# Fitting a nanobody to a DUF6894 domain

A glutamate set beside an arginine on a helix is the landmark of this site on a DUF6894 domain-containing protein from Bradyrhizobium. Nearby lie strands and a loop rich in aspartate and valine.

Target: MPRYYFDTSDNEKFVPDDVGVEIASFEDVKREASRAMADFAKDVLPGSVVRTLAIVVRDGGGPVLRVGLRFEIEHAAVR

Starting nanobody: QVQLQESGGGLVQAGGSLRLSCAASGSSFIIFYMGWYRQAPGKLRELVAAIFIAGSIRYADSVKGRFTISRDNAKNTVYLQMNSLKAEDTAVYYCNAQVFRGLPLSQYWGQGTQVTVSS

The two are predicted to dock like this:
């Protein structure tokens, strides 16, 4: 069963996954990573002005998926 | 921090059943996966079963068809139903979770619960 590693980044901070987990299919990898990004964004984005989040999934051959999120708040002109 | 509390271990005859529980508690965390590892004396710790945040499940080949992992998200709790137990299932069973607490994906372990299967 393939082993996947879920590296994370939050702006400049990058944390590699050195443990990894075995997941049966790449479709499952996409679903699990997407749900993790959604929940992580919900937890960390309130209070942010500009934020870039990513989960980069690697296998034995290197990166195979990137789930990214760019968040920004832009003000409107003051009247 | 996250704390993991196991329960449900004990002594059982071969062919019997046990149900393990593990509850996660703490502040402000998102569980990427929870599951069970086991370690018999003189052996390496091995994966038994895990369930991921979106519901994917992983079993070790040696337990497929006999063990079932399930989850109650409202309680941050996973269960391991162990049926058709064999002597070789005797081990300390450890709850394991990988969680997000802010940026880092961090790993936590329970203190372990003994499962003993007599022949």
């Amino acid at each position: 069963m393939p082993r996947y590693y879920f590296d994370t980044s939050d702006n400049e901070k990058f944390v590699p996954d050195d443990v990894g987990v075995e997941i049966a299919s790449f479709e499952d990898v996409k679903r699990e990573a997407s749900r993790a990004m959604a929940d992580f964004a919900k937890d960390v984005l309130p209070g942010s002005v500009v934020r870039t989040l990513a989960i980069v999934v690697r296998d034995g051959g290197g990166p195979v998926l990137r789930v990214g999120l760019r968040f920004e708040i832009e003000h409107a002109a003051v009247r | 921090q996250v704390q993991l509390q196991e329960s449900g271990g004990g002594l059982v005859q071969a062919g019997g059943s046990l149900r393990l529980s593990c509850a996660a508690s703490g502040s402000s965390f998102i569980i990427f996966y929870m599951g069970w590892y086991r370690q018999a004396p003189g052996k390496l710790r091995e994966l038994v079963a895990a369930i991921f945040i979106a519901g994917s499940i992983r079993y070790a080949d040696s337990v497929k068809g006999r063990f079932t992992i399930s989850r109650d998200n409202a309680k941050n709790t996973v269960y391991l139903q162990m049926n058709s137990l064999k002597a070789e299932d005797t081990a300390v069973y450890y709850c394991n979770a990988q969680v997000f607490r802010g940026l880092p994906l961090s790993q936590y372990w329970g203190q372990g619960t003994q499962v003993t299967v007599s022949s």

Numbering runs sequentially along each chain, not by an antibody scheme. All structures and binding outcomes here are computed, not measured. Each variant is built on the running best and compared with it.

## The binder's CDR loops

The starting design cannot be placed reliably on the target, so its residues have no known partners. F52L/S56Y shrinks one CDR2 side chain and enlarges another. The variant is a poorer predicted binder, and its placement is also uncertain.

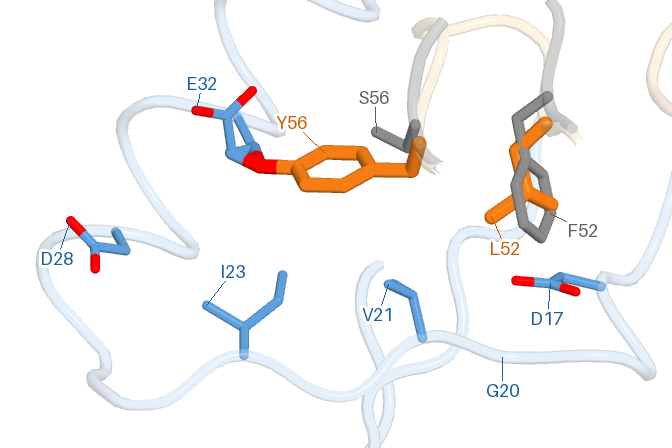
F52L/S56Y, superposed near target Val21, Ile23 and Glu32, with old side chains gray, new ones orange and target residues blue. These views use one predicted model apiece and draw its polar contacts as dashes; the text goes by what most predictions agree on, which may be fewer bonds.

Y33T/L103Y removes an aromatic ring from CDR1 and adds one to CDR3. This too gives a poorer predicted binder, with no dependable contacts to explain why.

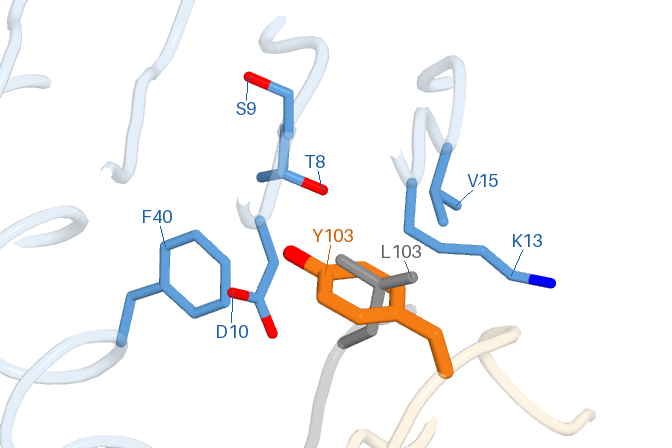
L103Y near target Thr8, Lys13 and Val15.

S28R/F32Y adds a positive charge and a hydroxyl to CDR1. Predicted binding is poorer, and the pose stays unresolved.

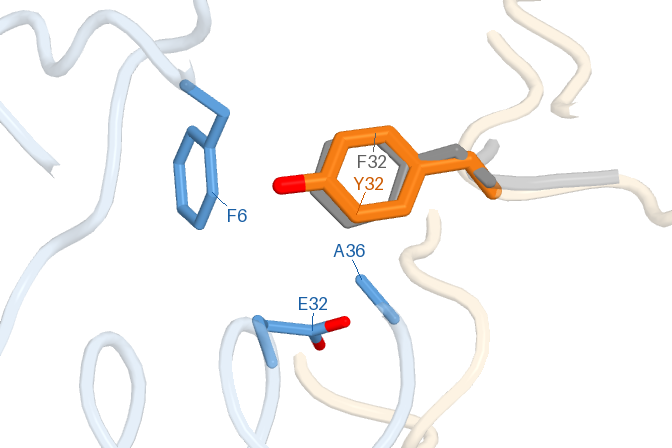
F32Y near target Phe6, Glu32 and Ala36.

I53L/L103N reshapes a hydrophobic side chain in CDR2 and makes one in CDR3 polar. The result is a poorer predicted binder, again without a settled position.

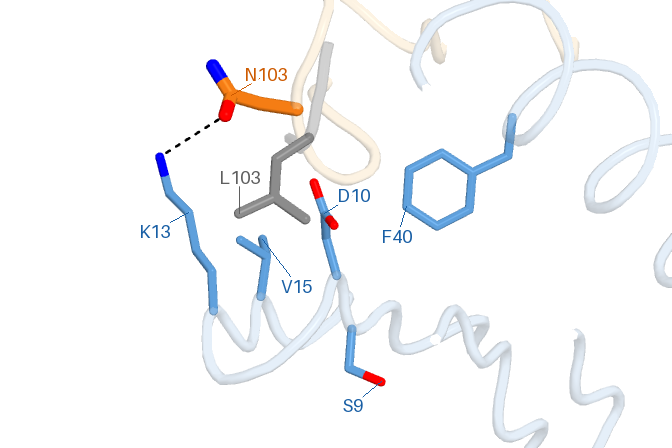
L103N near target Asp10, Lys13 and Val15.

S56Y now appears alone, replacing a small CDR2 hydroxyl with a bulky phenol. It suffices to make a poorer predicted binder, though no trustworthy pose reveals the cause.

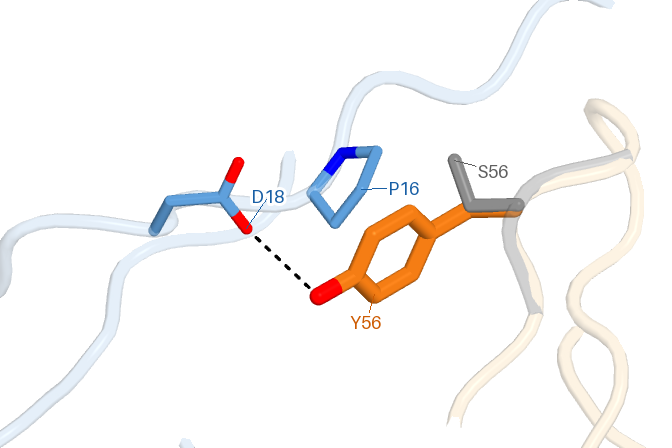
S56Y, superposed near target Pro16 and Asp18.

R101V exchanges a long, charged CDR3 side chain for a short, branched one. This variant is a far better predicted binder and becomes the running best. The nanobody now has a defined pose, yet Val101 makes no consistent contact with the target. The benefit may be indirect, arising from the loop's shape or the removal of an awkward arginine.

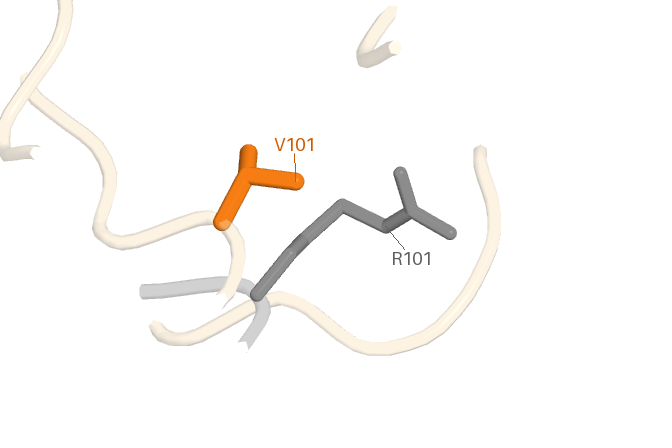
R101V, with no target residue close enough to be drawn.

## The target's strands and adjoining loop

F52H/L103S alters two hydrophobic contacts. Binder Phe52 rests on target Val21, Ile23 and Glu32. Binder Leu103 lies across target Thr8, Ser9, Asp10, Lys13 and Val15, with its backbone hydrogen-bonded to Thr8. The variant is a far poorer predicted binder and loses its defined pose. Both replacements are more polar and probably cover these surfaces less well, but their effects cannot be separated.

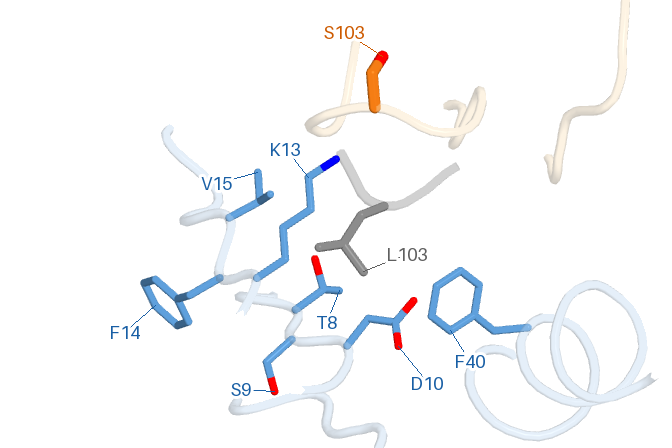
L103S, superposed near target Thr8, Lys13 and Val15.

R58Q/P104R removes an arginine from CDR2 and introduces one in CDR3. Binder Arg58 touches target Met1 and forms a salt bridge with Glu22, while binder Pro104 only grazes target Val15. A far better predicted binder results, and both substitutions are carried forward. Gln58 hydrogen-bonds to the backbone of target Glu22 and Ala24, Arg104 lies against Val15, and binder Ser56 gains packing on target Glu32. A neutral amide fitted to the backbone may be worth more than the salt bridge, although the change at 104 could equally account for the gain.

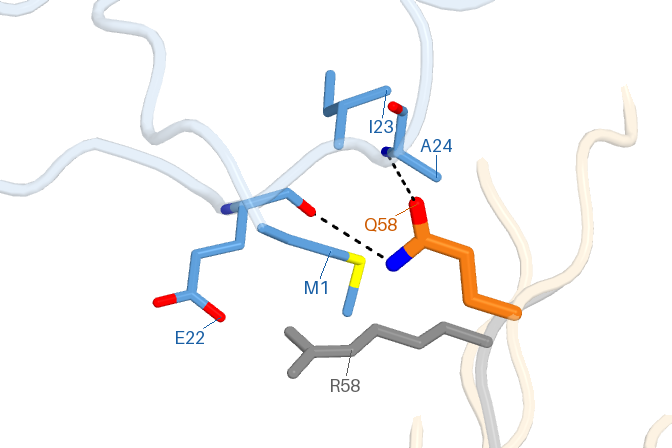
R58Q near target Met1, Glu22 and Ala24.

## The helix face

A54Q/F100V affects two parts of the interface. Binder Ala54 nestles among target Arg31, Glu32 and Arg35, its backbone hydrogen-bonded to Glu32, and binder Phe100 contacts target Thr8 and Phe40. Predicted binding is far poorer, and no reliable pose survives. Glutamine may be too large to sit so near the helix, or valine too short to replace the aromatic ring.

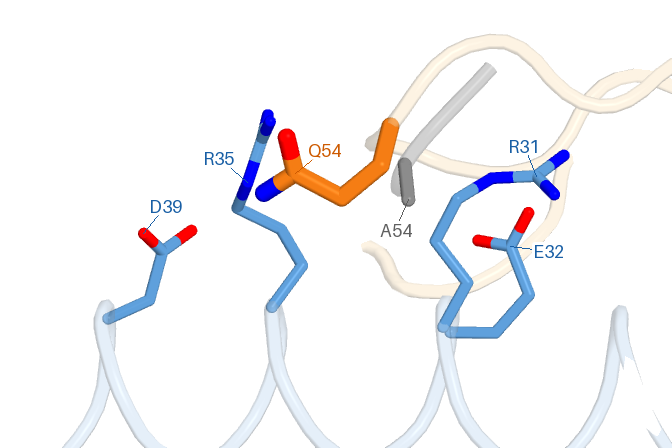
A54Q, superposed near target Arg31, Glu32 and Arg35.

In Y33L/S56T, the outgoing Tyr33 rests on target Val21. Binder Ser56 packs against target Asp28 and Glu32 and hydrogen-bonds to Arg31 and Glu32, engaging the latter through its backbone as well. The variant is a better predicted binder and takes over as the running best. Leu33 and Thr56 keep the same partners, while binder Ile53 loses contact with target Ala36, so the contacts do not explain the gain. Leucine may fit the valine more neatly, or threonine's branch may steady the hydroxyl.

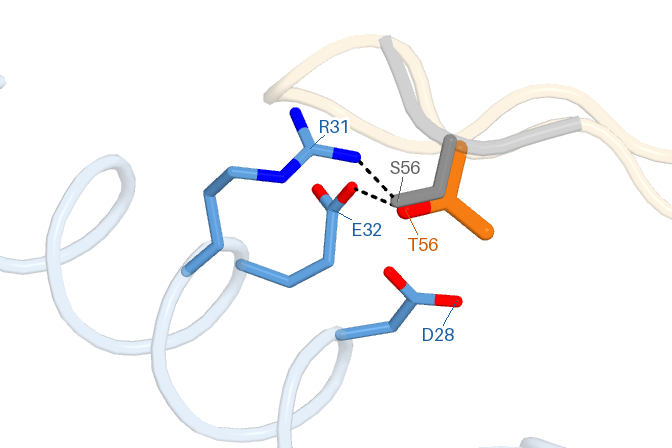
S56T near target Asp28, Arg31 and Glu32.

T56N/G102I replaces that threonine, with its bonds to target Arg31 and Glu32, and a CDR3 glycine that brushes target Phe40. This pair makes a poorer predicted binder. Asn56 retains only the backbone bond to Glu32, and Ile102 skims target Lys13 and Val15. Some packing appears elsewhere, but binder Leu33 leaves target Val21 and binder Gln58 loses its bond to Glu22. An amide seems an inadequate substitute for the short hydroxyl, though losing glycine's flexibility may also matter.

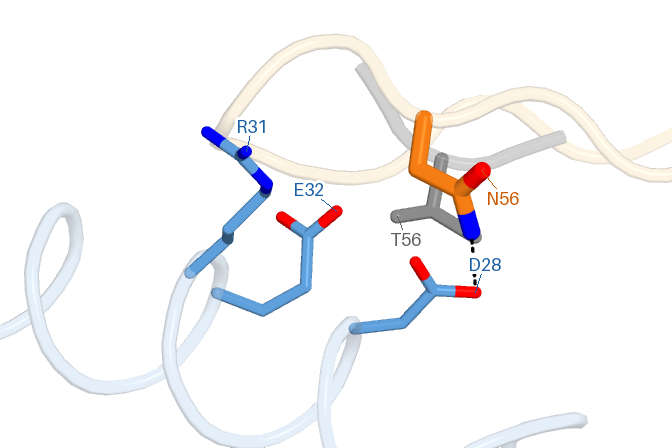
T56N near target Asp28, Arg31 and Glu32.

L33Y/A54T restores tyrosine where leucine meets target Val21 and enlarges the alanine lodged against Arg31, Glu32 and Arg35. It is a far poorer predicted binder. Tyr33 still touches Val21, and Thr54 even adds a hydrogen bond to Glu32. However, binder Ile53 loses its backbone bond to Glu32 and its packing on Asp39, and binder Thr56 parts from Asp28. Since Tyr33 was tolerated earlier, crowding by Thr54 is a plausible contributor, although it is not tested alone.

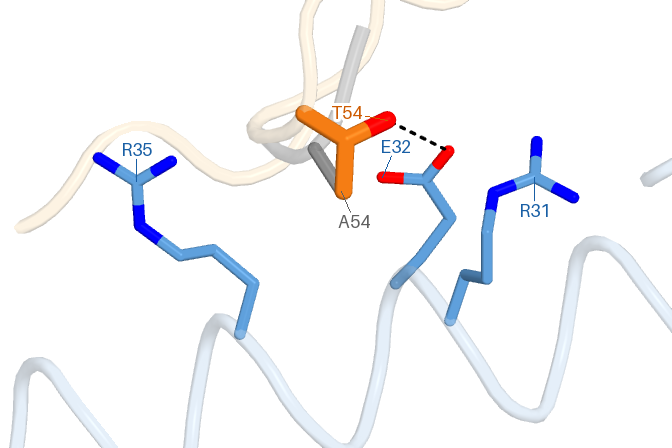
A54T near target Arg31, Glu32 and Arg35.

A54S/G55R changes the same alanine and the neighboring glycine, which lightly touches target Glu32. The outcome is a poorer predicted binder. Ser54 adds a hydrogen bond to Glu32 but packs only against Arg31, and Arg55 finds no lasting partner. Binder Ile53 and Thr56 both lose their backbone bonds to Glu32. As with Thr54, a new side-chain bond accompanies the loss of neighboring ones, suggesting that the shape of CDR2 matters more than an extra hydroxyl.

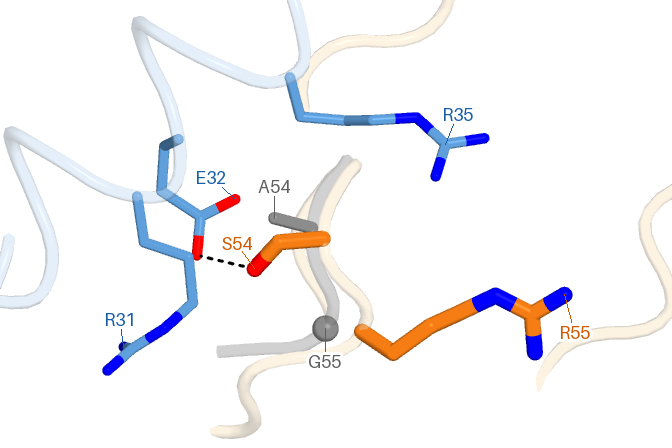
A54S/G55R near target Arg31, Glu32 and Arg35.

## The flanks of the helix

F52N/Q58V replaces the ring covering target Val21, Ile23 and Glu32, along with the amide bonded to the backbone of Glu22 and Ala24. The variant is a far poorer predicted binder that can no longer be placed with confidence. Each position plausibly receives the chemistry the other needs: asparagine is polar against a largely hydrophobic patch, and valine's side chain cannot form hydrogen bonds.

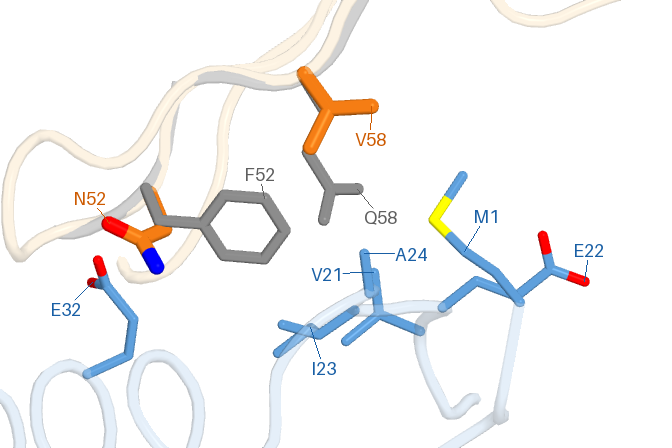
F52N/Q58V, superposed near target Val21, Glu22, Ile23 and Ala24.

I30G deletes a CDR1 side chain that leans on target Asp39 and Phe40. Without it, the nanobody is a poorer predicted binder. Gly30 makes no stable contact, and binder Phe100 also loses Phe40, although Leu103 moves onto it. This single substitution suggests that Ile30 supports a hydrophobic cluster around the target's ring.

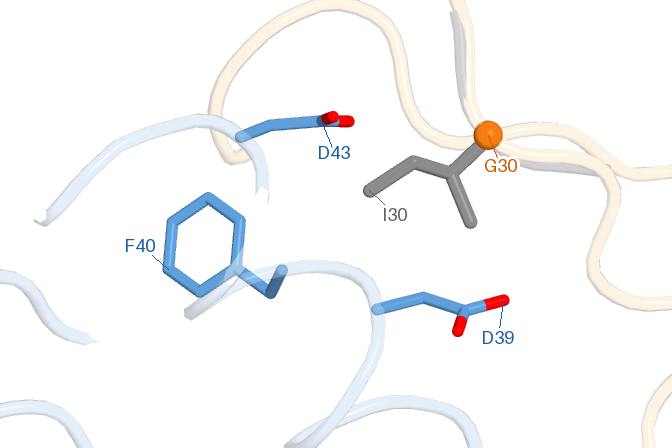
I30G near target Asp39, Phe40 and Asp43.

T56I/L103Q replaces the hydroxyl bonded to target Arg31 and Glu32 and the leucine spread over the strands from Thr8 to Val15. Predicted binding becomes far poorer. Ile56 keeps its packing and backbone bond but cannot make side-chain hydrogen bonds. Gln103 gains bonds to target Thr8 and the Lys13 backbone while losing contact with Ser9. These gains apparently fail to offset the missing hydroxyl, the cost of burying an amide, or both.

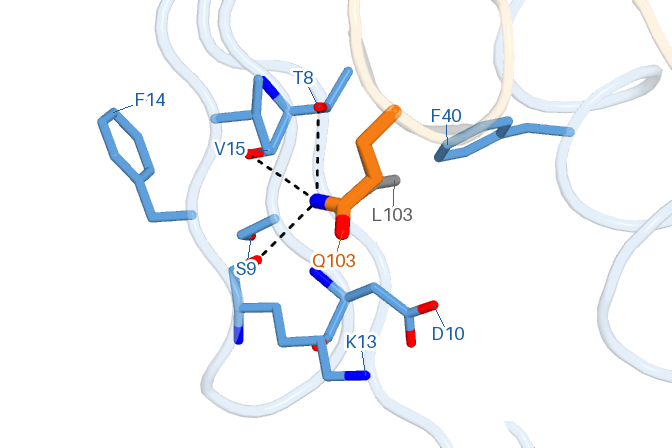
L103Q near target Thr8, Asp10, Lys13 and Val15.

## What the target wants

The best design overall carries Y33L/S56T/R58Q/R101V/P104R. It is a far better predicted binder than the start, with a confidently modelled interface.

Best design: QVQLQESGGGLVQAGGSLRLSCAASGSSFIIFLMGWYRQAPGKLRELVAAIFIAGTIQYADSVKGRFTISRDNAKNTVYLQMNSLKAEDTAVYYCNAQVFVGLRLSQYWGQGTQVTVSS

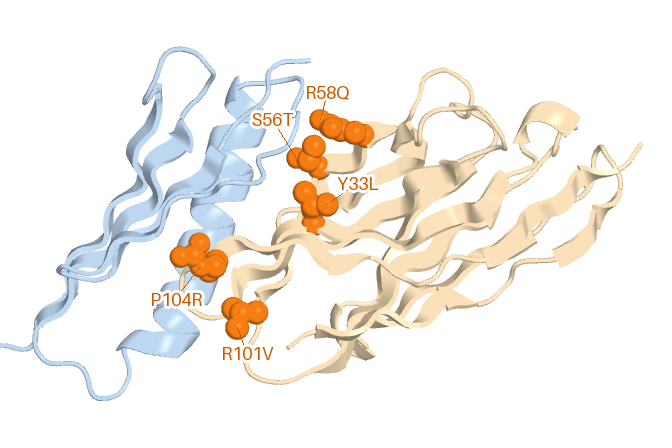
The whole complex, with the target pale blue, the binder pale orange and side chains that differ from the start as orange spheres.

The predictions favor a compact CDR2 wrapped around target Glu32, with backbone hydrogen bonds from binder Ile53, Ala54 and Thr56. Position 54 appears to need a small side chain, and position 56 a short hydroxyl that reaches target Arg31 and Glu32. Binder Gln58 offers a neutral amide to the backbone of target Glu22 and Ala24.

Hydrophobic side chains are favored around this polar center: binder Phe52 and Leu33 at target Val21, Ile30 and Phe100 at target Phe40, and Leu103 across the strands, with Arg104 alongside on Val15. Valine is preferred to arginine at binder position 101, despite lacking a steady partner.

The models discourage enlarging binder Ala54 or Gly55, removing the hydroxyl at 56, stripping the side chain from 30, and placing polar residues at 52 or 103. Only positions 30 and 101 are tested singly with a defined pose to interpret, so the other preferences are inferences from paired substitutions.